# Nanobody design review: the KH-like domain of GTPase Der

The target was the KH-like domain of GTPase Der from Streptococcus thermophilus.

Target sequence: RRISSAVLNDVIMDAIAINPTPTDKGKRLKIFYGTQVSVKPPTFVIFVNEEELMHFSYMRFLENQIRQAFGFEGTPIHLIARKRK

Starting nanobody, numbered sequentially along the chain: QWQLVESGGGLVQAGGSLRLSCTASGFTGEIVLMGWYRQTAGNEREWVAFISSDGSAVYADSVKGRFTISRDNAKNTVYLQMNSLKPEDTAVYYCAAEDLDTVLTSGGGFAYWGQGTPVTVSS

Co-folded model of the target and the binder:
Amino acid sequence: RRISSAVLNDVIMDAIAINPTPTDKGKRLKIFYGTQVSVKPPTFVIFVNEEELMHFSYMRFLENQIRQAFGFEGTPIHLIARKRK
Amino acid sequence: QWQLVESGGGLVQAGGSLRLSCTASGFTGEIVLMGWYRQTAGNEREWVAFISSDGSAVYADSVKGRFTISRDNAKNTVYLQMNSLKPEDTAVYYCAAEDLDTVLTSGGGFAYWGQGTPVTVSS
Repeated sequence: RRISSAVLNDVIMDAIAINPTPTDKGKRLKIFYGTQVSVKPPTFVIFVNEEELMHFSYMRFLENQIRQAFGFEGTPIHLIARKRK
Repeated sequence: QWQLVESGGGLVQAGGSLRLSCTASGFTGEIVLMGWYRQTAGNEREWVAFISSDGSAVYADSVKGRFTISRDNAKNTVYLQMNSLKPEDTAVYYCAAEDLDTVLTSGGGFAYWGQGTPVTVSS
């Protein structure tokens, strides 16, 4: 199943409203844009300011929000954080 | 062999408009992400806009409302319509792309880059 980027980014923004992005060493994780790049398994690229700020616990939170929103319960999904260059 | 070919750059007065084009050819896989970056002398490249294969677009704050990215899948071409140009927009503009295989590979940044097209906005 492929999710439109517009709908995916709405879910991401709602997730950030629920649980603000983390800070580490004075820098806050900024999420610029997400898009789905594969369906087997569902895989999403999330563009960020710094890959190292995407802590495992926050990544898991985003995975769960996406899984809940789009009906991927019990399905492994992959999120890949990539620094925008 | 793959190519990303930019065009449309040039010299324009402040307040003017330019349309940049980037045509992709010779790729064996589907192009899933395309975008524009720009670079001024002595600075790192900064992103300008991205567009996904479904046509969804996102913009840097500095260009929102003035620039529009669009895509013509029949021509494998992405466009950047730049309106209300300011001297601050002066830069070399680079087209960037990812296909399905390269986007799945870990690492930062886009895998494919054009040669760049210079844009100069005079005051």

Every structure and outcome here came from computation, and none was measured in an assay.

## 1. Ala57→Thr and Gly109→Ser

With Ala57→Thr in CDR2 and Gly109→Ser in CDR3, the nanobody ranked about level with the start. The start had no reliable placement on the target, whereas here Ser109 made a backbone hydrogen bond to target Arg82 and Thr57 grazed target Tyr33. These sparse contacts brought no advantage, so the start remained the working design.

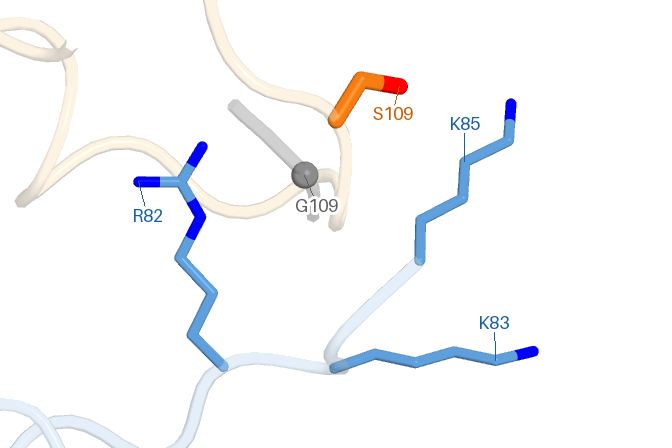
Gly109→Ser, with the old residue in gray, the new one in orange, and target Arg82, Lys83 and Lys85 in blue. Each close-up shows one of several predicted models, with close polar atoms joined by dashes; only those that persist from model to model count as bonds in the text.

## 2. Ser52→Tyr and Gly109→Gln

The calculation disfavored Ser52→Tyr in CDR2 combined with Gly109→Gln in CDR3. Both changes put larger side chains where small residues had been. Neither this mutant nor the start could be placed with confidence, so no contacts explained the decline.

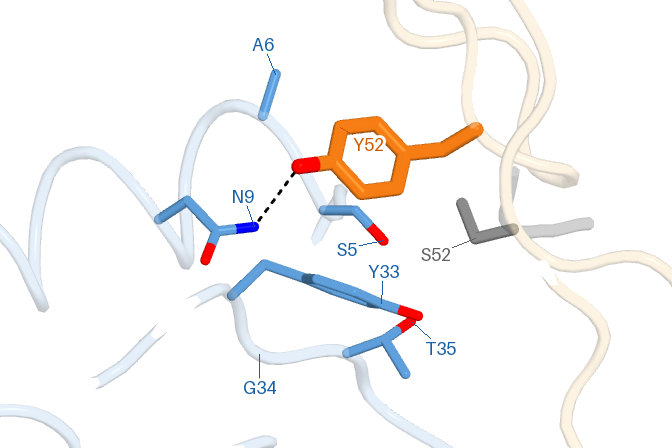
Ser52→Tyr beside target Ser5, Asn9, Tyr33 and Thr35.

## 3. Ser56→Leu and Gly108→Trp

A mutant carrying Ser56→Leu in CDR2 and Gly108→Trp in CDR3 scored below the start and was set aside. The added hydrophobic bulk left the binding mode unresolved, so the cause was unclear.

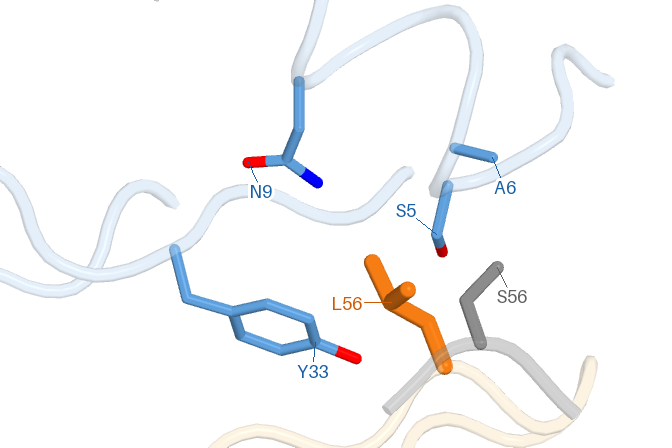
Ser56→Leu with target Ser5, Ala6, Asn9 and Tyr33.

## 4. Ser56→Tyr and Gly107→Ser

Ser56→Tyr in CDR2 and Gly107→Ser in CDR3 ranked higher than the start, and this mutant became the working design. The nanobody now had a defined position, with Tyr56 resting against Ser5 in a target helix and Ser107 just reaching target Glu51 and Arg82. A tyrosine ring offers a broad face to lay against a helix, which made it the likelier contributor, although the changes were not tested apart.

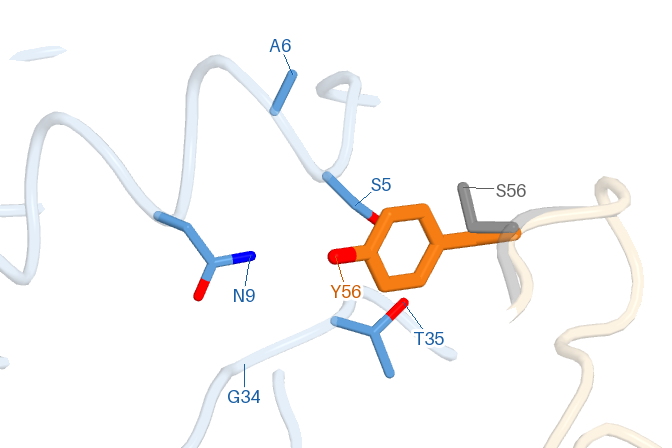
Ser56→Tyr, with the old binder overlaid on the new pose, near target Ser5, Ala6 and Asn9.

## 5. Leu33→Glu and Val103→Leu

Leu33→Glu in CDR1, together with Val103→Leu in CDR3, was strongly favored by the calculation, and both changes were kept. Leu33 had lain against target Val37 and Phe47. Glu33 still met Phe47, but also packed against and hydrogen-bonded to target Tyr33 and formed a salt bridge with target Arg84. Glutamate plausibly suited this site because its methylenes could cover aromatic rings while its carboxylate found polar partners.

Val103 had contacted target Val37 and Val45. The longer Leu103 covered target Val45, Phe47 and Arg82, keeping the backbone hydrogen bond to Arg82. Elsewhere, binder Glu98 paired with target Arg84, Asp54 settled against target Ser5, and framework Trp47 switched from target Arg84 to Phe32. Binder Val32 and Phe50 left target Val37 and Phe47, respectively. With so broad a rearrangement, neither change could take sole credit.

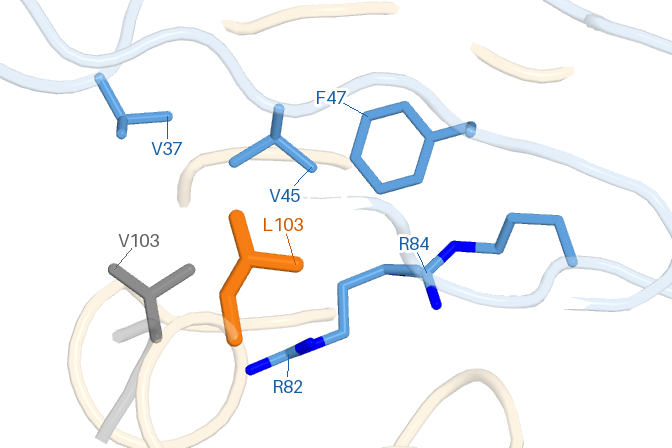
Val103→Leu among target Val37, Val45, Phe47 and Arg82.

## 6. Glu33→Ile and Ser106→Tyr

Combining Glu33→Ile in CDR1 with Ser106→Tyr in CDR3 put the mutant far below the working design. Ile33 packed against target Thr35 and Phe47 but could not replace the hydrogen bond to target Tyr33 or the salt bridge to Arg84. Binder Glu98 also lost its bridge to that arginine, and Leu103 left target Phe47. Tyr106 preserved the backbone bond to target Arg82, so the lost charge pairing seemed the likelier cause.

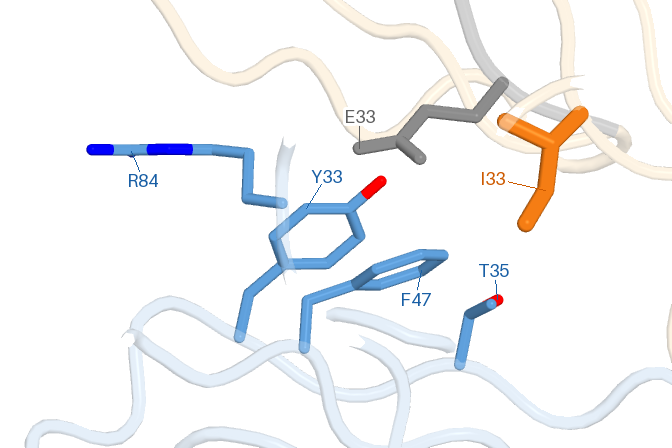
Glu33→Ile facing target Tyr33, Thr35, Phe47 and Arg84.

## 7. Glu33→Val and Tyr56→Phe

Glu33→Val and Tyr56→Phe were predicted to destabilize the complex severely. Phe56 covered the same target residues as tyrosine did in the working design: Ser5, Ala6, Asn9 and Tyr33. The short, nonpolar Val33, however, only brushed target Tyr33 and Phe47 and lacked glutamate's polar bonds, which probably mattered more. Binder Ser106 also lost its bond to target Arg82, and a new salt bridge from framework Glu44 to target Lys85 did not compensate.

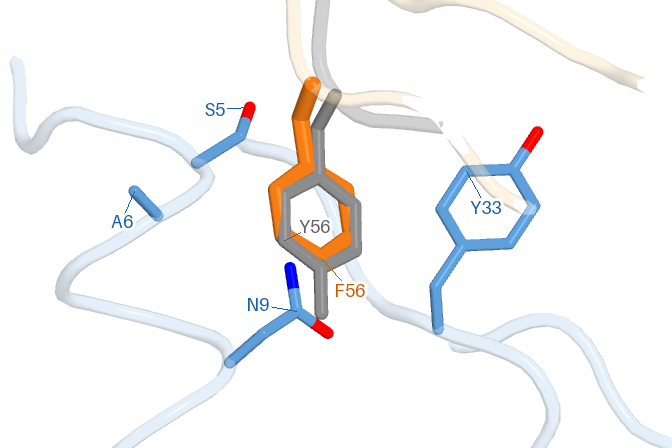
Tyr56→Phe alongside target Ser5, Ala6, Asn9 and Tyr33.

## 8. Asp54→Ser and Phe110→Tyr

The mutant with Asp54→Ser in CDR2 and Phe110→Tyr in CDR3 ranked far lower. Asp54 had packed against target Ser5 and hydrogen-bonded to both its backbone and its side chain, while Ser54 kept only the side-chain bond. A carboxylate is well suited to the exposed amides at the start of a helix, which may explain part of the loss. Tyr110 lay against target Arg84 as phenylalanine had, but binder Leu103 lost its hold on target Arg82, so CDR3 may have shared the blame.

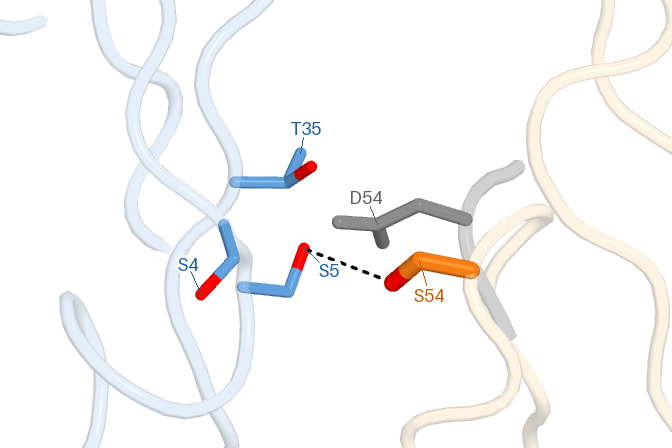
Asp54→Ser next to target Ser4, Ser5 and Thr35.

## 9. Asp54→His and Ser106→Gln

Asp54→His with Ser106→Gln was heavily disfavored by the calculation. His54 made no lasting contact with the target, giving up aspartate's bonds to Ser5, whereas Gln106 retained the backbone bond to target Arg82. Binder Gly109 also lost its main-chain bond with target Lys83. New contacts appeared, including one from binder Gly108 to target Glu51, but they apparently counted for less than the lost anchor on the helix.

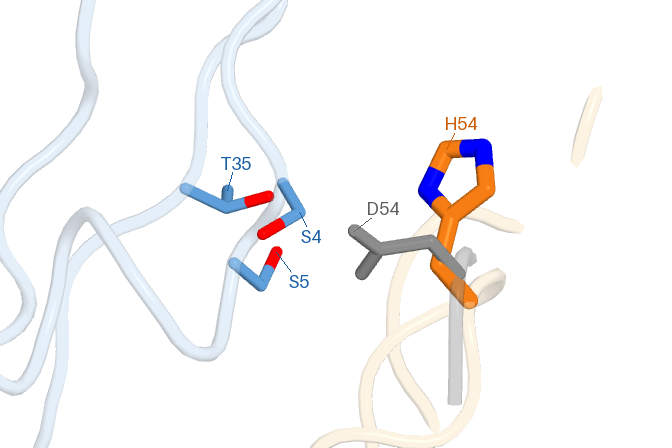
Asp54→His near target Ser4, Ser5 and Thr35.

## 10. Asp54→Leu and Ser106→Asp

Asp54→Leu plus Ser106→Asp scored far below the working design. The mutant had no dependable pose from which to read contacts. A leucine side chain cannot reproduce aspartate's hydrogen bonds to target Ser5, but the new charge at binder position 106 could also have contributed.

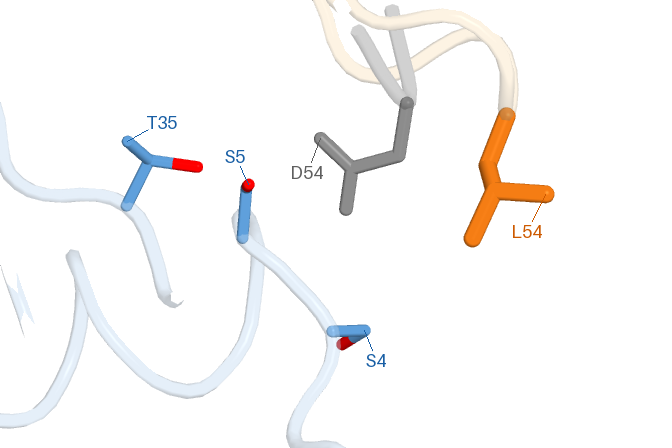
Asp54→Leu shown with target Ser4, Ser5 and Thr35.

## 11. Val58→Glu and Ser107→Ile

The ranking fell sharply with Val58→Glu in CDR2 and Ser107→Ile in CDR3. Val58 had packed against target Tyr33, while Ser107 had only skimmed target Glu51 and Arg82. Putting a charge in place of a nonpolar contact with the ring may have been costly, as may a branched side chain in CDR3. The mutant's placement was too uncertain to tell.

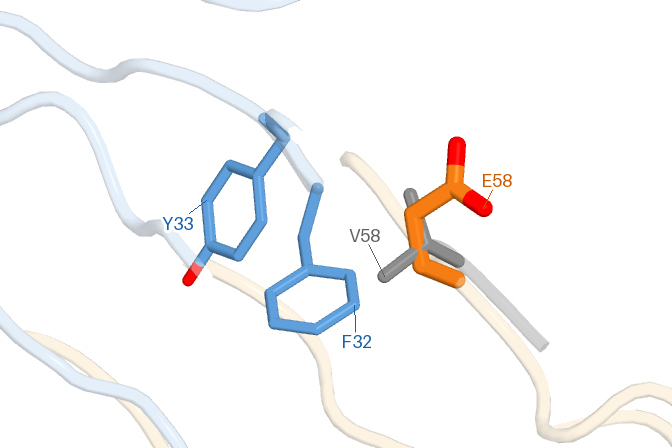
Val58→Glu beside target Phe32 and Tyr33.

## 12. Glu33→His and Asp54→Gln

Glu33→His and Asp54→Gln together ranked much lower than the working design. No trustworthy pose emerged. The changes removed both the carboxylate that had engaged target Tyr33 and Arg84 and the one that had held target Ser5. Histidine and glutamine can both form hydrogen bonds, which suggested that polarity alone was insufficient at one or both sites.

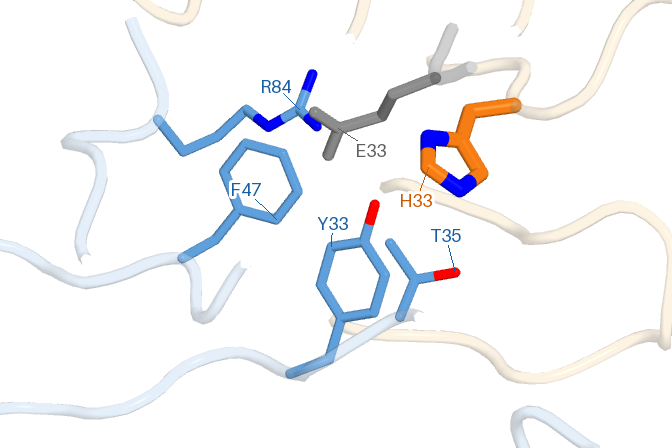
Glu33→His with target Tyr33, Thr35, Phe47 and Arg84.

## 13. Glu33→Thr and Gly109→Asp

The calculation strongly disfavored Glu33→Thr paired with Gly109→Asp. Thr33, shorter and uncharged, made only glancing contact with target Tyr33 and Arg84. Asp109 sat loosely by target Arg82 and Lys85, without glycine's main-chain bond to Lys83. Binder Trp47, Phe50 and Asp54 also lost their packing against target Phe32, Tyr33 and Ser5, respectively, so the disturbance reached well beyond the changed residues.

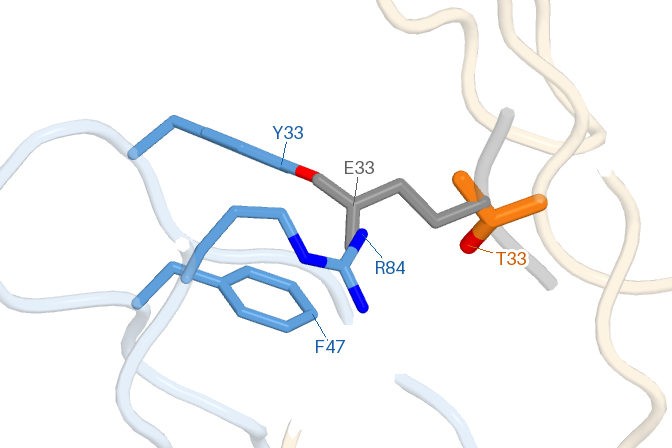
Glu33→Thr opposite target Tyr33, Phe47 and Arg84.

## 14. Ser52→Ala and Gly109→Asp

Ser52→Ala and Gly109→Asp were predicted to stabilize the complex, and both entered the working design. Ala52, like serine, lay just within reach of target Ser5, Tyr33 and Thr35. Asp109 traded glycine's bond with target Lys83 for a hydrogen bond to the backbone of target Lys85, and binder Gly108 gained a backbone bond to target Glu51.

The contacts pointed to a better-seated CDR3, though a contribution from alanine could not be excluded. Since Asp109 was accommodated here, the fall in mutant 13 probably depended on losing Glu33.

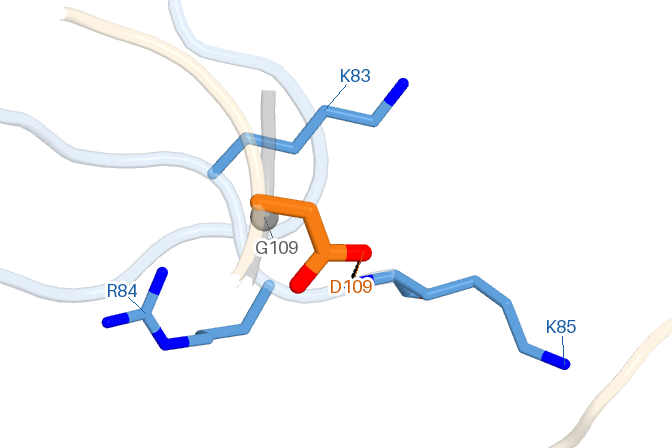
Gly109→Asp by target Lys83, Arg84 and Lys85.

## 15. Glu98→Asp and Ser107→Gly

The CDR3 changes Glu98→Asp and Ser107→Gly scored below the new working design. Asp98 formed salt bridges with target Arg82 as well as Arg84, and Gly107 made a backbone bond to target Glu51. However, binder Leu103 came away from target Val45 and Arg82, and Ser106 lost its bond to Arg82. A shorter acid and a more flexible backbone may have shifted the loop, gaining polar contacts at the expense of more useful packing.

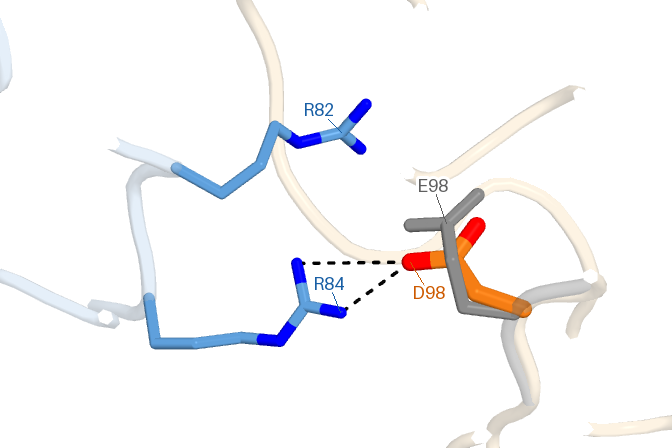
Glu98→Asp with target Arg82 and Arg84.

## 16. Tyr56→Trp and Thr105→Gln

With Tyr56→Trp in CDR2 and Thr105→Gln in CDR3, the nanobody ranked lower. Trp56 met target Ser5, Ala6, Asn9 and Tyr33 just as tyrosine had, and Gln105, like threonine, scarcely reached target Arg82. The larger side chains thus found no new partners, while binder Phe50 lost its packing against target Phe32. That loss was the only clue the contacts offered.

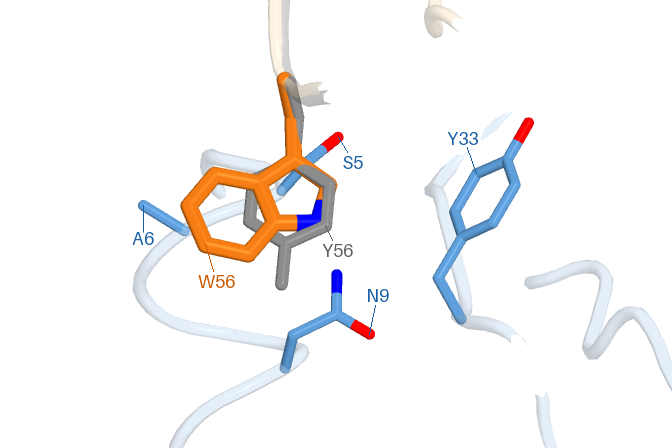
Tyr56→Trp near target Ser5, Ala6, Asn9 and Tyr33.

## 17. Glu33→Leu and Ser106→Gln

The reversion Glu33→Leu, made with Ser106→Gln, was predicted to destabilize the complex greatly. Leu33 still packed against target Tyr33 and Phe47, and Gln106 kept the backbone bond to target Arg82. Gone were the hydrogen bond to Tyr33 and the salt bridges from binder positions 33 and 98 to target Arg84, while framework Trp47 moved from target Phe32 back to Arg84. This echoed mutant 6 and suggested that Glu33 helped organize its neighbors.

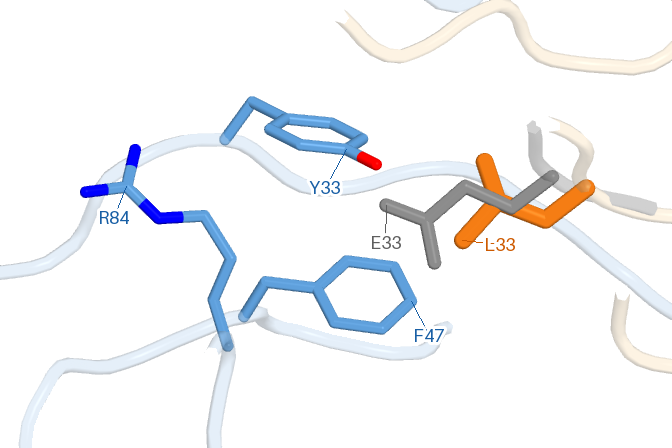
Glu33→Leu facing target Tyr33, Phe47 and Arg84.

## 18. Glu98→Asp and Gly108→Leu

Glu98→Asp and Gly108→Leu, both in CDR3, were disfavored by the calculation. Asp98 maintained the salt bridge with target Arg84. Gly108 had made backbone hydrogen bonds to target Glu51 and Arg84, whereas Leu108 merely grazed target Lys83 and Arg84. Glycine may have allowed a closer approach, but Asp98 appeared only in lower-ranked mutants and could also have carried a cost.

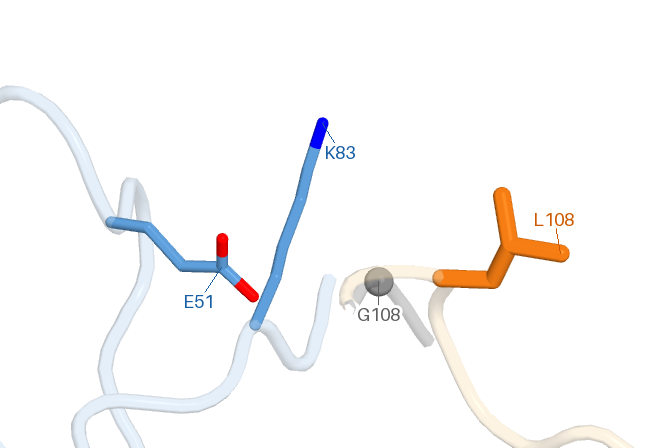
Gly108→Leu next to target Glu51 and Lys83.

## 19. Tyr56→Thr and Leu103→Gln

Tyr56→Thr with Leu103→Gln scored far below the working design. The mutant could not be positioned reliably, so any explanation rested on the old contacts. Threonine lacked the ring that had spanned the target's helix and Tyr33, and glutamine put a polar amide where leucine had covered target Val45 and Phe47. Either could have undermined the interface.

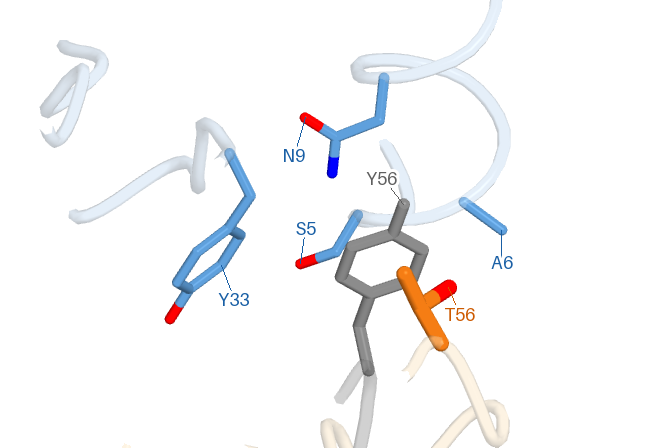
Tyr56→Thr beside target Ser5, Ala6, Asn9 and Tyr33.

## The final design and what the target wants

Mutant 14 was the best overall, ranking far above the start with a confidently predicted interface. It carried Leu33→Glu, Ser52→Ala, Ser56→Tyr, Val103→Leu, Gly107→Ser and Gly109→Asp.

Final sequence: QWQLVESGGGLVQAGGSLRLSCTASGFTGEIVEMGWYRQTAGNEREWVAFIASDGYAVYADSVKGRFTISRDNAKNTVYLQMNSLKPEDTAVYYCAAEDLDTLLTSSGDFAYWGQGTPVTVSS

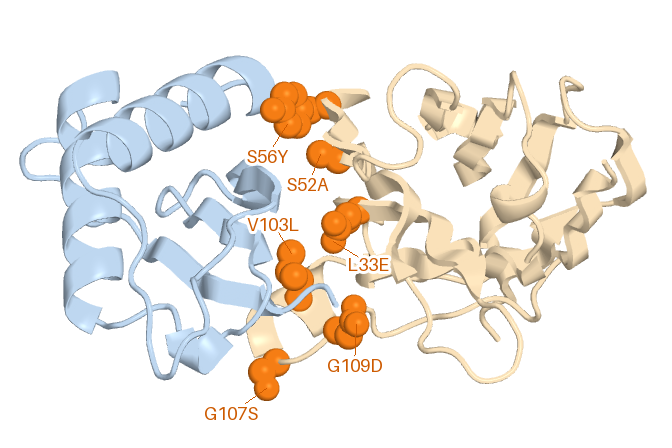
The whole final complex, with the target in pale blue, the binder in pale orange and the side chains that differ from the start as orange spheres.

Changes always came in pairs, so preferences at single positions remained inferences. Most consistently, the predictions favored two acids on the binder: Glu33 for target Tyr33, Phe47 and Arg84, and Asp54 for target Ser5. Every mutant that replaced either ranked far lower. Binder Glu98 gave Arg84 a further charged partner.

Around these, the predictions favored aromatic and aliphatic packing: Tyr56 on the target helix, Val58 on target Tyr33, and Leu103 on target Val45 and Phe47. Binder Trp47 and Phe50 covered target Phe32, Leu100 met target Val37, and Phe110 lay against target Arg84. In CDR3, small residues at 106 and 108 offered their backbones to target Arg82, Glu51 and Arg84, while Asp109 reached the backbone of target Lys85.

The predictions argued against hydrophobic or neutral replacements at binder positions 33 and 54. More tentatively, they disfavored a small residue or tryptophan at 56, a charge at 58, a shorter acid at 98, a polar side chain at 103, and added bulk at 106 to 108.